Substitutions in a minibinder against ComFB

The target is competence protein ComFB from Bacillota.

Target sequence: MGLLNENITKEEQNEMILANTAEELVIMTVNEVISKIDMCSCDICKLNACAIALNKLEPHYVTTTRGKLLAKIITEKMNYHTEVLVEVTKALLAVKENPLH

Starting binder sequence: SESAREEFYTFLIKAVEFGNRRGDEELIDKLAEKANRIFNNFSDEELERNLEELLRELAEEIEEEYDVEVELYFEDGEPIVIFIDRRGRRRHR

Co-folded model of the target and the binder:
Amino acid sequence: MGLLNENITKEEQNEMILANTAEELVIMTVNEVISKIDMCSCDICKLNACAIALNKLEPHYVTTTRGKLLAKIITEKMNYHTEVLVEVTKALLAVKENPLH
Amino acid sequence: SESAREEFYTFLIKAVEFGNRRGDEELIDKLAEKANRIFNNFSDEELERNLEELLRELAEEIEEEYDVEVELYFEDGEPIVIFIDRRGRRRHR
Repeated sequence: MGLLNENITKEEQNEMILANTAEELVIMTVNEVISKIDMCSCDICKLNACAIALNKLEPHYVTTTRGKLLAKIITEKMNYHTEVLVEVTKALLAVKENPLH
Repeated sequence: SESAREEFYTFLIKAVEFGNRRGDEELIDKLAEKANRIFNNFSDEELERNLEELLRELAEEIEEEYDVEVELYFEDGEPIVIFIDRRGRRRHR
């Protein structure tokens, strides 16, 4: 920490983005759960399940790269991971019963 | 996979399948709440050491609070979980 405040770059931390941090967790969870259910595992079924689950989950939008890093720390609360698992499982079961391919 | 967390997820997935089949969202939500308490109180290593005991206690809590029977067996370290409506009870199936 020098007297010269050289910028690592508050600008890089404040880069403007628009991201829903729930998406990565939902995609990972779909990939995990679909292997435990006897159903089609093609990309169409996976993405349809992702969409169904995401539409039922609280979104976690962020507008900066710093905000994205902070959101990861906050969303590591165990309750959110279990909520994602439940909604993803329900979404996959819905796709299993009515695949769109 | 062999992680204790994945074995708890297997239990939850079976509970969701059962609750979804009979339209019982309260069962699903309550089980998720109980699982979260376990995850919040135990590290991954503690879950591994206590896996069978914790799953059995969770199953017993659900049986006491709901009109269901939970059969839980371990085969090669993996849980096999069957949720049974009490009116149509079947052990070992």

Every structure and every verdict on binding here comes from prediction, not measurement.

The first variant, L12K+I28P, replaces the binder's L12, which lies against target L85 from helix 1, and I28, which meets target V86 from helix 2. The predicted effect on binding is strongly unfavorable, so the starting design remains the baseline. K12 still touches target L85, but the pose shifts, P28 meets target K90, and binder E25 loses its salt bridge to that lysine. A helical proline and a charge against a hydrophobic surface are both plausible causes.

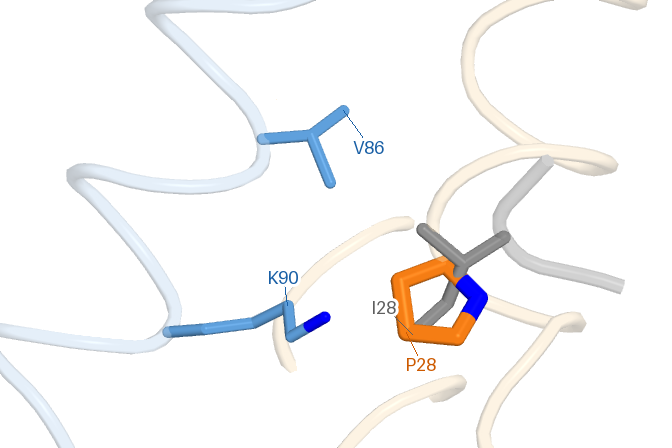
I28P near target V86 and K90, with the old side chain gray, the new one orange and target residues blue. The close-ups each come from a single predicted structure, whose polar contacts are dashed; some don't hold up in repeat predictions, and the text doesn't count them.

In E6I+E17A+N40W, the outgoing E17 rests on target L93, while E6 and N40 graze target K36 and N79. With these substitutions, the binder is predicted to hold far less tightly. No reliable pose emerges, so contacts cannot tell us why.

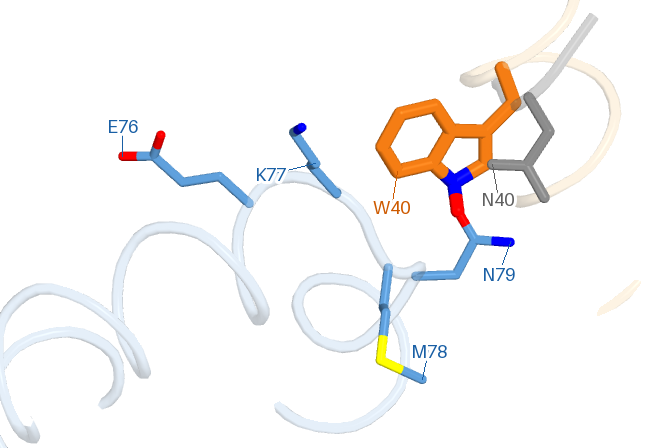
N40W near target M78 and N79.

Next is V16M+N36Q. V16 sits against target V86 and T89, and N36 touches target N79 and hydrogen bonds to target T82. Predicted binding is diminished. M16 keeps the valine's partners, but Q36 retains only packing against target T82, and binder L12 leaves target L85. Glutamine may be too long to make the original hydrogen bond.

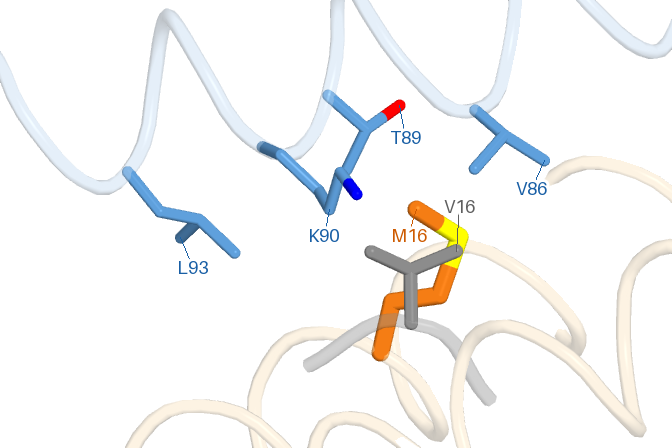
V16M beside target V86 and T89.

E25D+A32L+N36D alters helix 2 at the salt bridge to target K90, an alanine skimming target T82 and V86, and the hydrogen bond to target T82. According to the prediction, the binder becomes much worse at holding ComFB. Its placement is uncertain, though leucine may crowd the alanine's space.

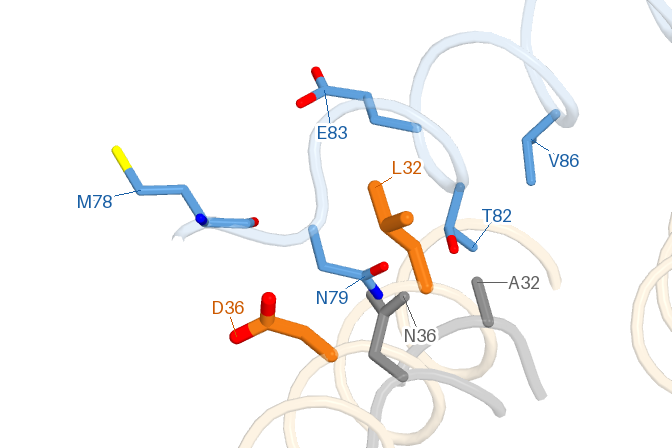
N36D and A32L near target N79, T82 and V86.

On helix 1, E6F+Y9R+L12F replaces a glutamate brushing target K36 and two residues lying on target L85. The combination seems neutral for predicted binding. F6 reaches target E32 and K36, R9 forms a salt bridge with target E32, and F12 spreads over target T82, L85 and V86. Gains and costs may cancel, and the baseline stays.

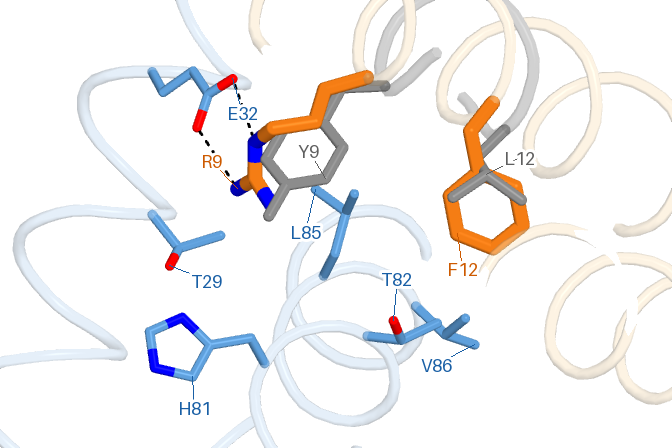
Y9R and L12F with target E32, T82, L85 and V86.

Y9M+V16Y exchanges the tyrosine on target L85 and the valine on target V86 and T89. The computed effect is very unfavorable for binding. The binder finds no dependable pose, perhaps because a tyrosine ring is too large for position 16.

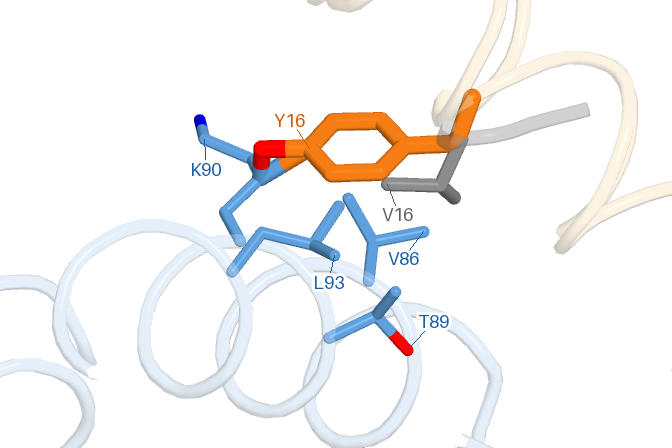
V16Y near target V86, T89, K90 and L93.

E17R+N40Q changes the glutamate against target L93 and the asparagine at the edge of target N79. With this pair, the binder is expected to grip much more weakly. The complex is too uncertain to interpret, but arginine could be unwelcome near the target's lysines.

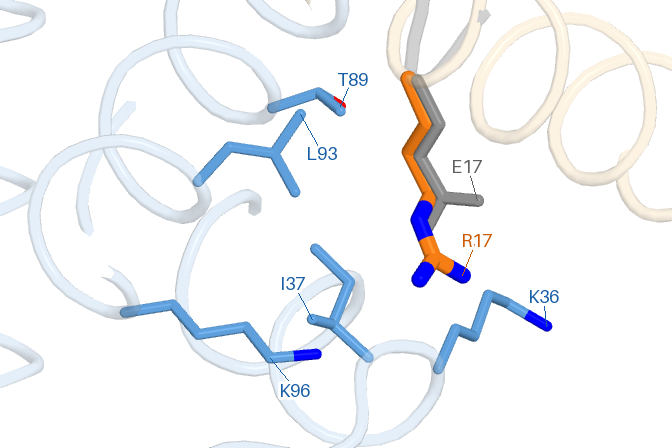
E17R near target K36, L93 and K96.

Now consider V16Y+A32W+N36Q, where V16 meets target V86 and T89, A32 lightly touches target T82 and V86, and N36 bonds to target T82. Modelled binding is sharply diminished. There is no trustworthy pose, and the two large rings may keep the helices from seating.

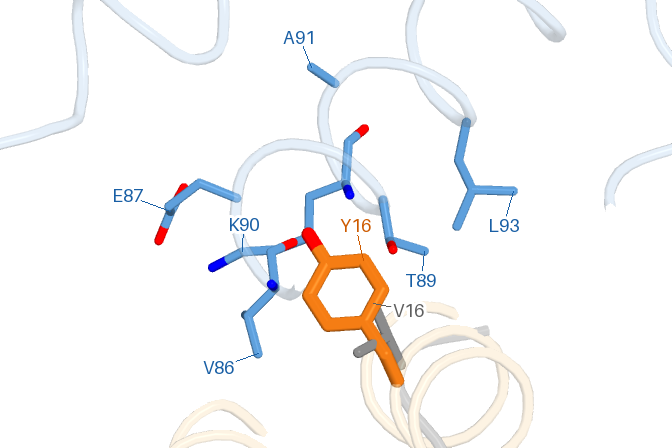
V16Y, with the variant laid onto the baseline pose, near target V86, T89 and K90.

I13L+F39M replaces the isoleucine against target V33 and K36 and the phenylalanine on target M78. The prediction makes this binder worse at holding the target. L13 now touches target K36, I37 and T89, while M39 only grazes target T82. Losing the hydrophobic contacts with target V33 and M78 is a likely cost.

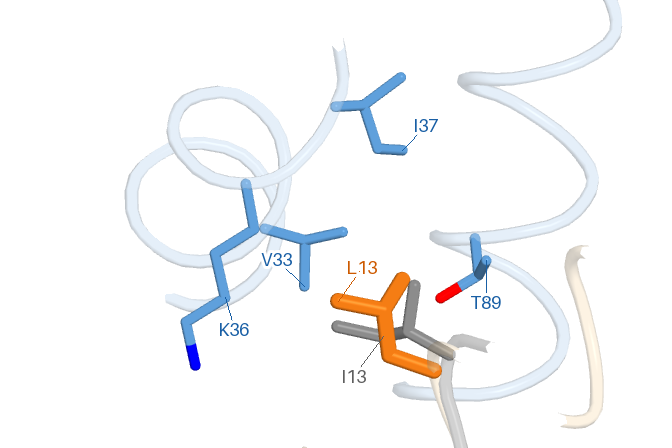
I13L among target V33, K36, I37 and T89.

Y9R+N20Y changes helix 1 residues that rest on target L85 and L93, respectively. The pair seems to help predicted binding and becomes the baseline. R9 keeps target L85 and adds a salt bridge to target E32, suiting arginine's aliphatic stem and charged tip. Y20 lies across target K90, L93 and E97, hydrogen bonding to the last, and binder K14 gains a bond to the backbone of target K36. These contacts probably secure both ends of the helix, though neither substitution is tested alone.

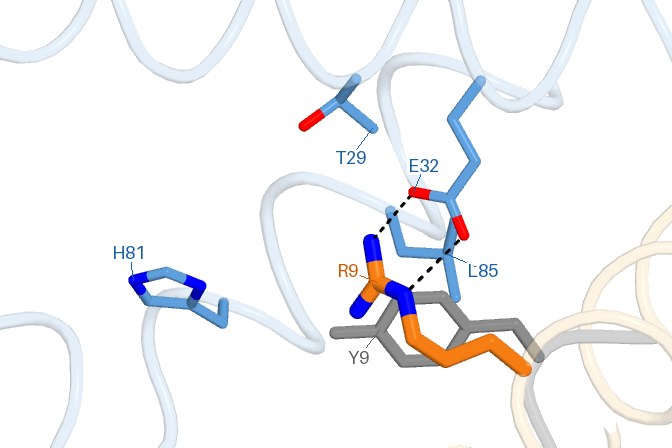
Y9R beside target E32 and L85.

R9Y+L12E+E17P replaces the arginine paired with target E32, the leucine on target L85 and the glutamate on target L93. With these, the modelled binder holds far less tightly. It has no credible placement. Removing the salt bridge, charging a hydrophobic contact and putting proline into helix 1 could each contribute.

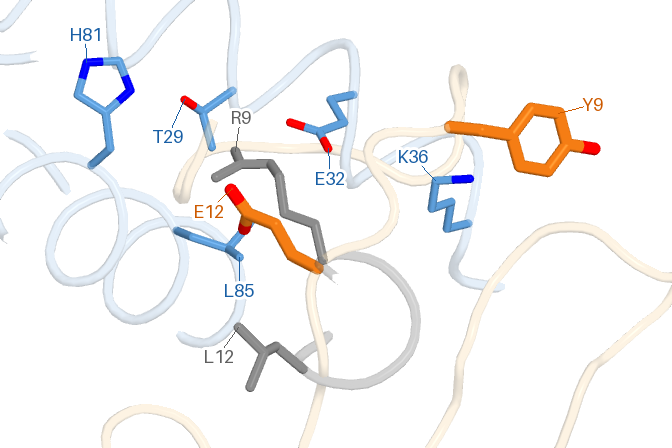
R9Y and L12E, with the variant laid onto the baseline pose, near target E32 and L85.

Take I13L+N36D next. In this baseline I13 touches target V33, K36 and L85, and N36 still bonds to target T82. Predicted binding is reduced. D36 hydrogen bonds to both target N79 and T82, but L13 trades target L85 for I37, and binder K14 and N40 lose their bonds to target K36 and N79. Both variants containing I13L fall behind, which suggests that isoleucine's shape matters.

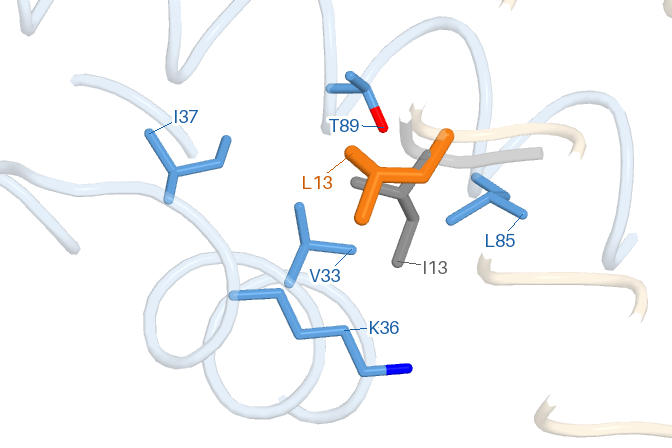
I13L with target V33, K36, I37 and L85.

In E2M+T10L+R37E, only T10 has a steady partner, target K36, which it both touches and hydrogen bonds. According to the prediction, the binder becomes better at holding ComFB, and all three substitutions enter the baseline. L10 gives up the hydrogen bond but stays against the lysine, plausibly along its aliphatic stem. M2 and E37 make no lasting contact, although an indirect contribution through charge or helix stability is possible.

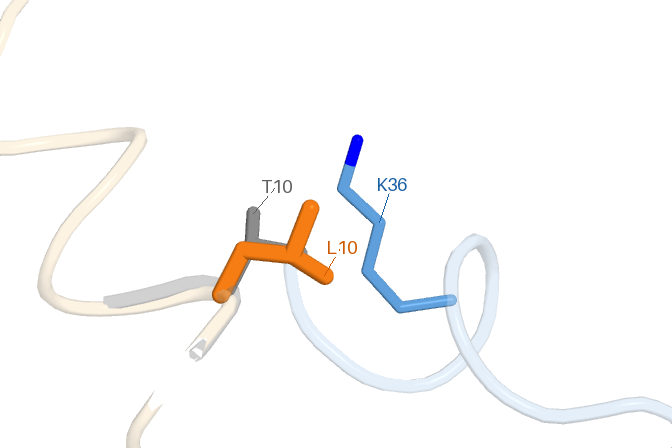
T10L beside target K36.

R21A+D67P+R93Q changes one helix 1 residue and two loop residues, none in regular contact with ComFB. The predicted effect is unfavorable for binding. The replacements also stay clear of the target, so contacts do not explain the loss.

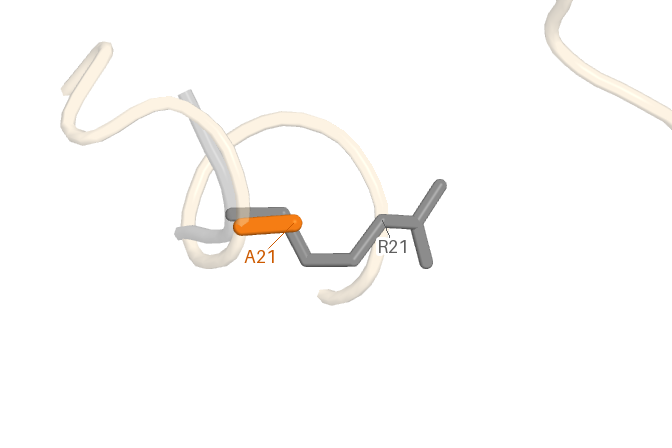
R21A, with no target residue close enough to draw.

K14R+E17Q+E25D involves the bond to the backbone of target K36, the contact with target L93 and the salt bridge to target K90. With these substitutions, the binder is expected to hold about as tightly, and the baseline stands. All three interactions survive, presumably because each replacement keeps the relevant chemistry.

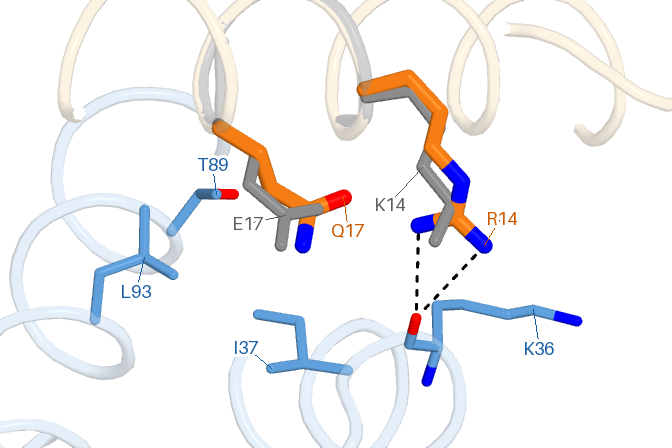
E17Q and K14R near target K36 and L93.

Then comes K14R+Y66F+R93Q. K14 bonds to target K36, while Y66 on helix 3 and the terminal R93 have no steady partner. Computed binding is essentially unaffected, and nothing is carried forward. R14 again preserves the backbone bond. The tolerance of R93Q here points toward R21A or D67P in the earlier loss.

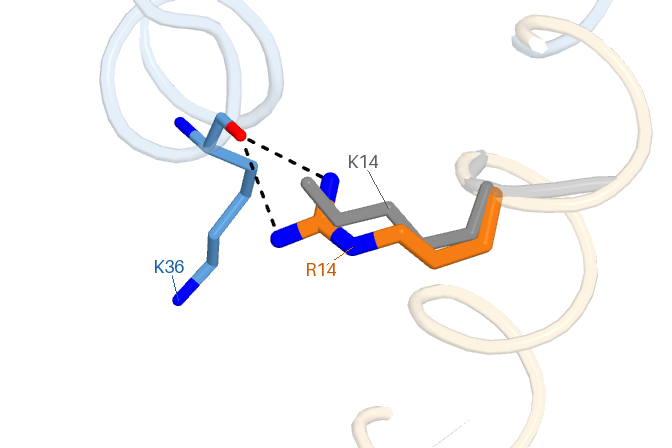
K14R beside target K36.

R5W+K14Y+N40T replaces an arginine with no stable contact and the residues hydrogen bonded to target K36 and N79. By the prediction, the binder is much worse at holding its target. Both bonds disappear, and W5 finds no partner. Binder I13 also comes off target K36, and binder N36 stops packing against target T82, so those peripheral bonds may help seat the central residues.

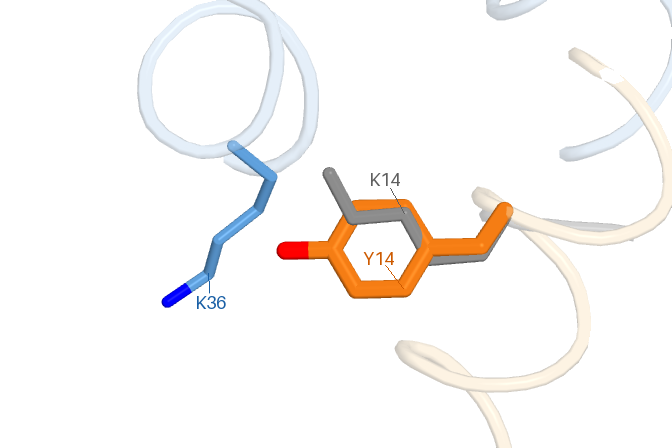
K14Y near target K36.

R9M+A35P changes the arginine spanning target E32 and L85 and a helix 2 alanine that just reaches target T82. The pair seems to hurt predicted binding badly. M9 touches the same residues without the salt bridge, P35 still only grazes the target, and binder K14 loses its backbone bond. The missing charge and a distorted helix are both reasonable suspects.

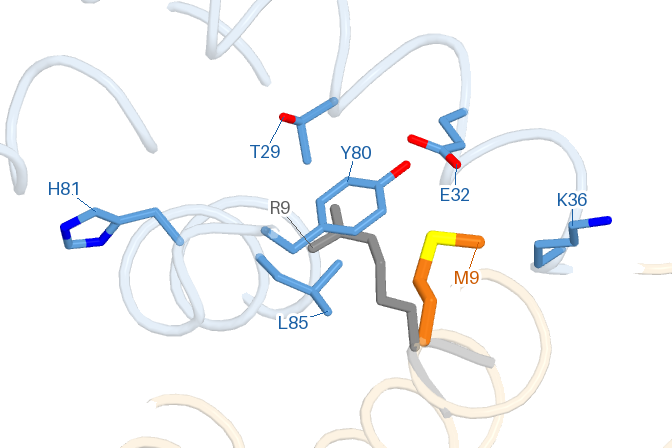
R9M beside target E32 and L85.

In E17Q+K30R+F42Y, E17 lies on target L93, and the other two have no consistent contact. The predicted effect is neutral for binding, leaving the baseline in place. Q17 again keeps target L93, suggesting that this contact needs no negative charge.

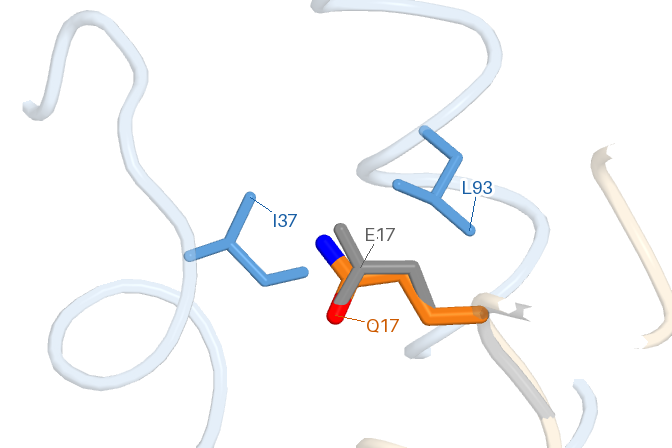
E17Q near target I37 and L93.

The best design carries E2M+Y9R+T10L+N20Y+R37E. It is predicted to bind far better than the starting design, with a confidently modelled interface.

Final sequence: SMSAREEFRLFLIKAVEFGYRRGDEELIDKLAEKANEIFNNFSDEELERNLEELLRELAEEIEEEYDVEVELYFEDGEPIVIFIDRRGRRRHR

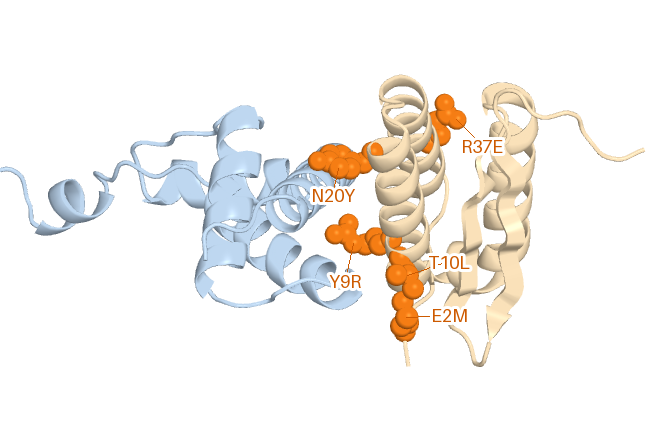
The final complex, with the target pale blue, the binder pale orange and side chains that differ from the start as orange spheres.

The predictions favor a helix 1 with a hydrophobic center, where binder L12, I13 and V16 cover target V33, L85 and T89. Around it they favor side chains that combine packing with polar chemistry: arginine at binder position 9 for target E32, and tyrosine at 20 for target K90, L93 and E97. Target K36 is well served by leucine at binder position 10 and lysine or arginine at 14, while glutamate or glutamine at 17 suits target L93. On helix 2, the preferred pattern is an acid at 25 for target K90 and asparagines at 36 and 40 for target T82 and N79.

The predictions disfavor proline in either helix, charge at binder position 12, leucine at 13, larger side chains at 16 or 32, and loss of the hydrogen bonds at 14 and 40. Because every variant combines substitutions, each of these preferences remains an inference.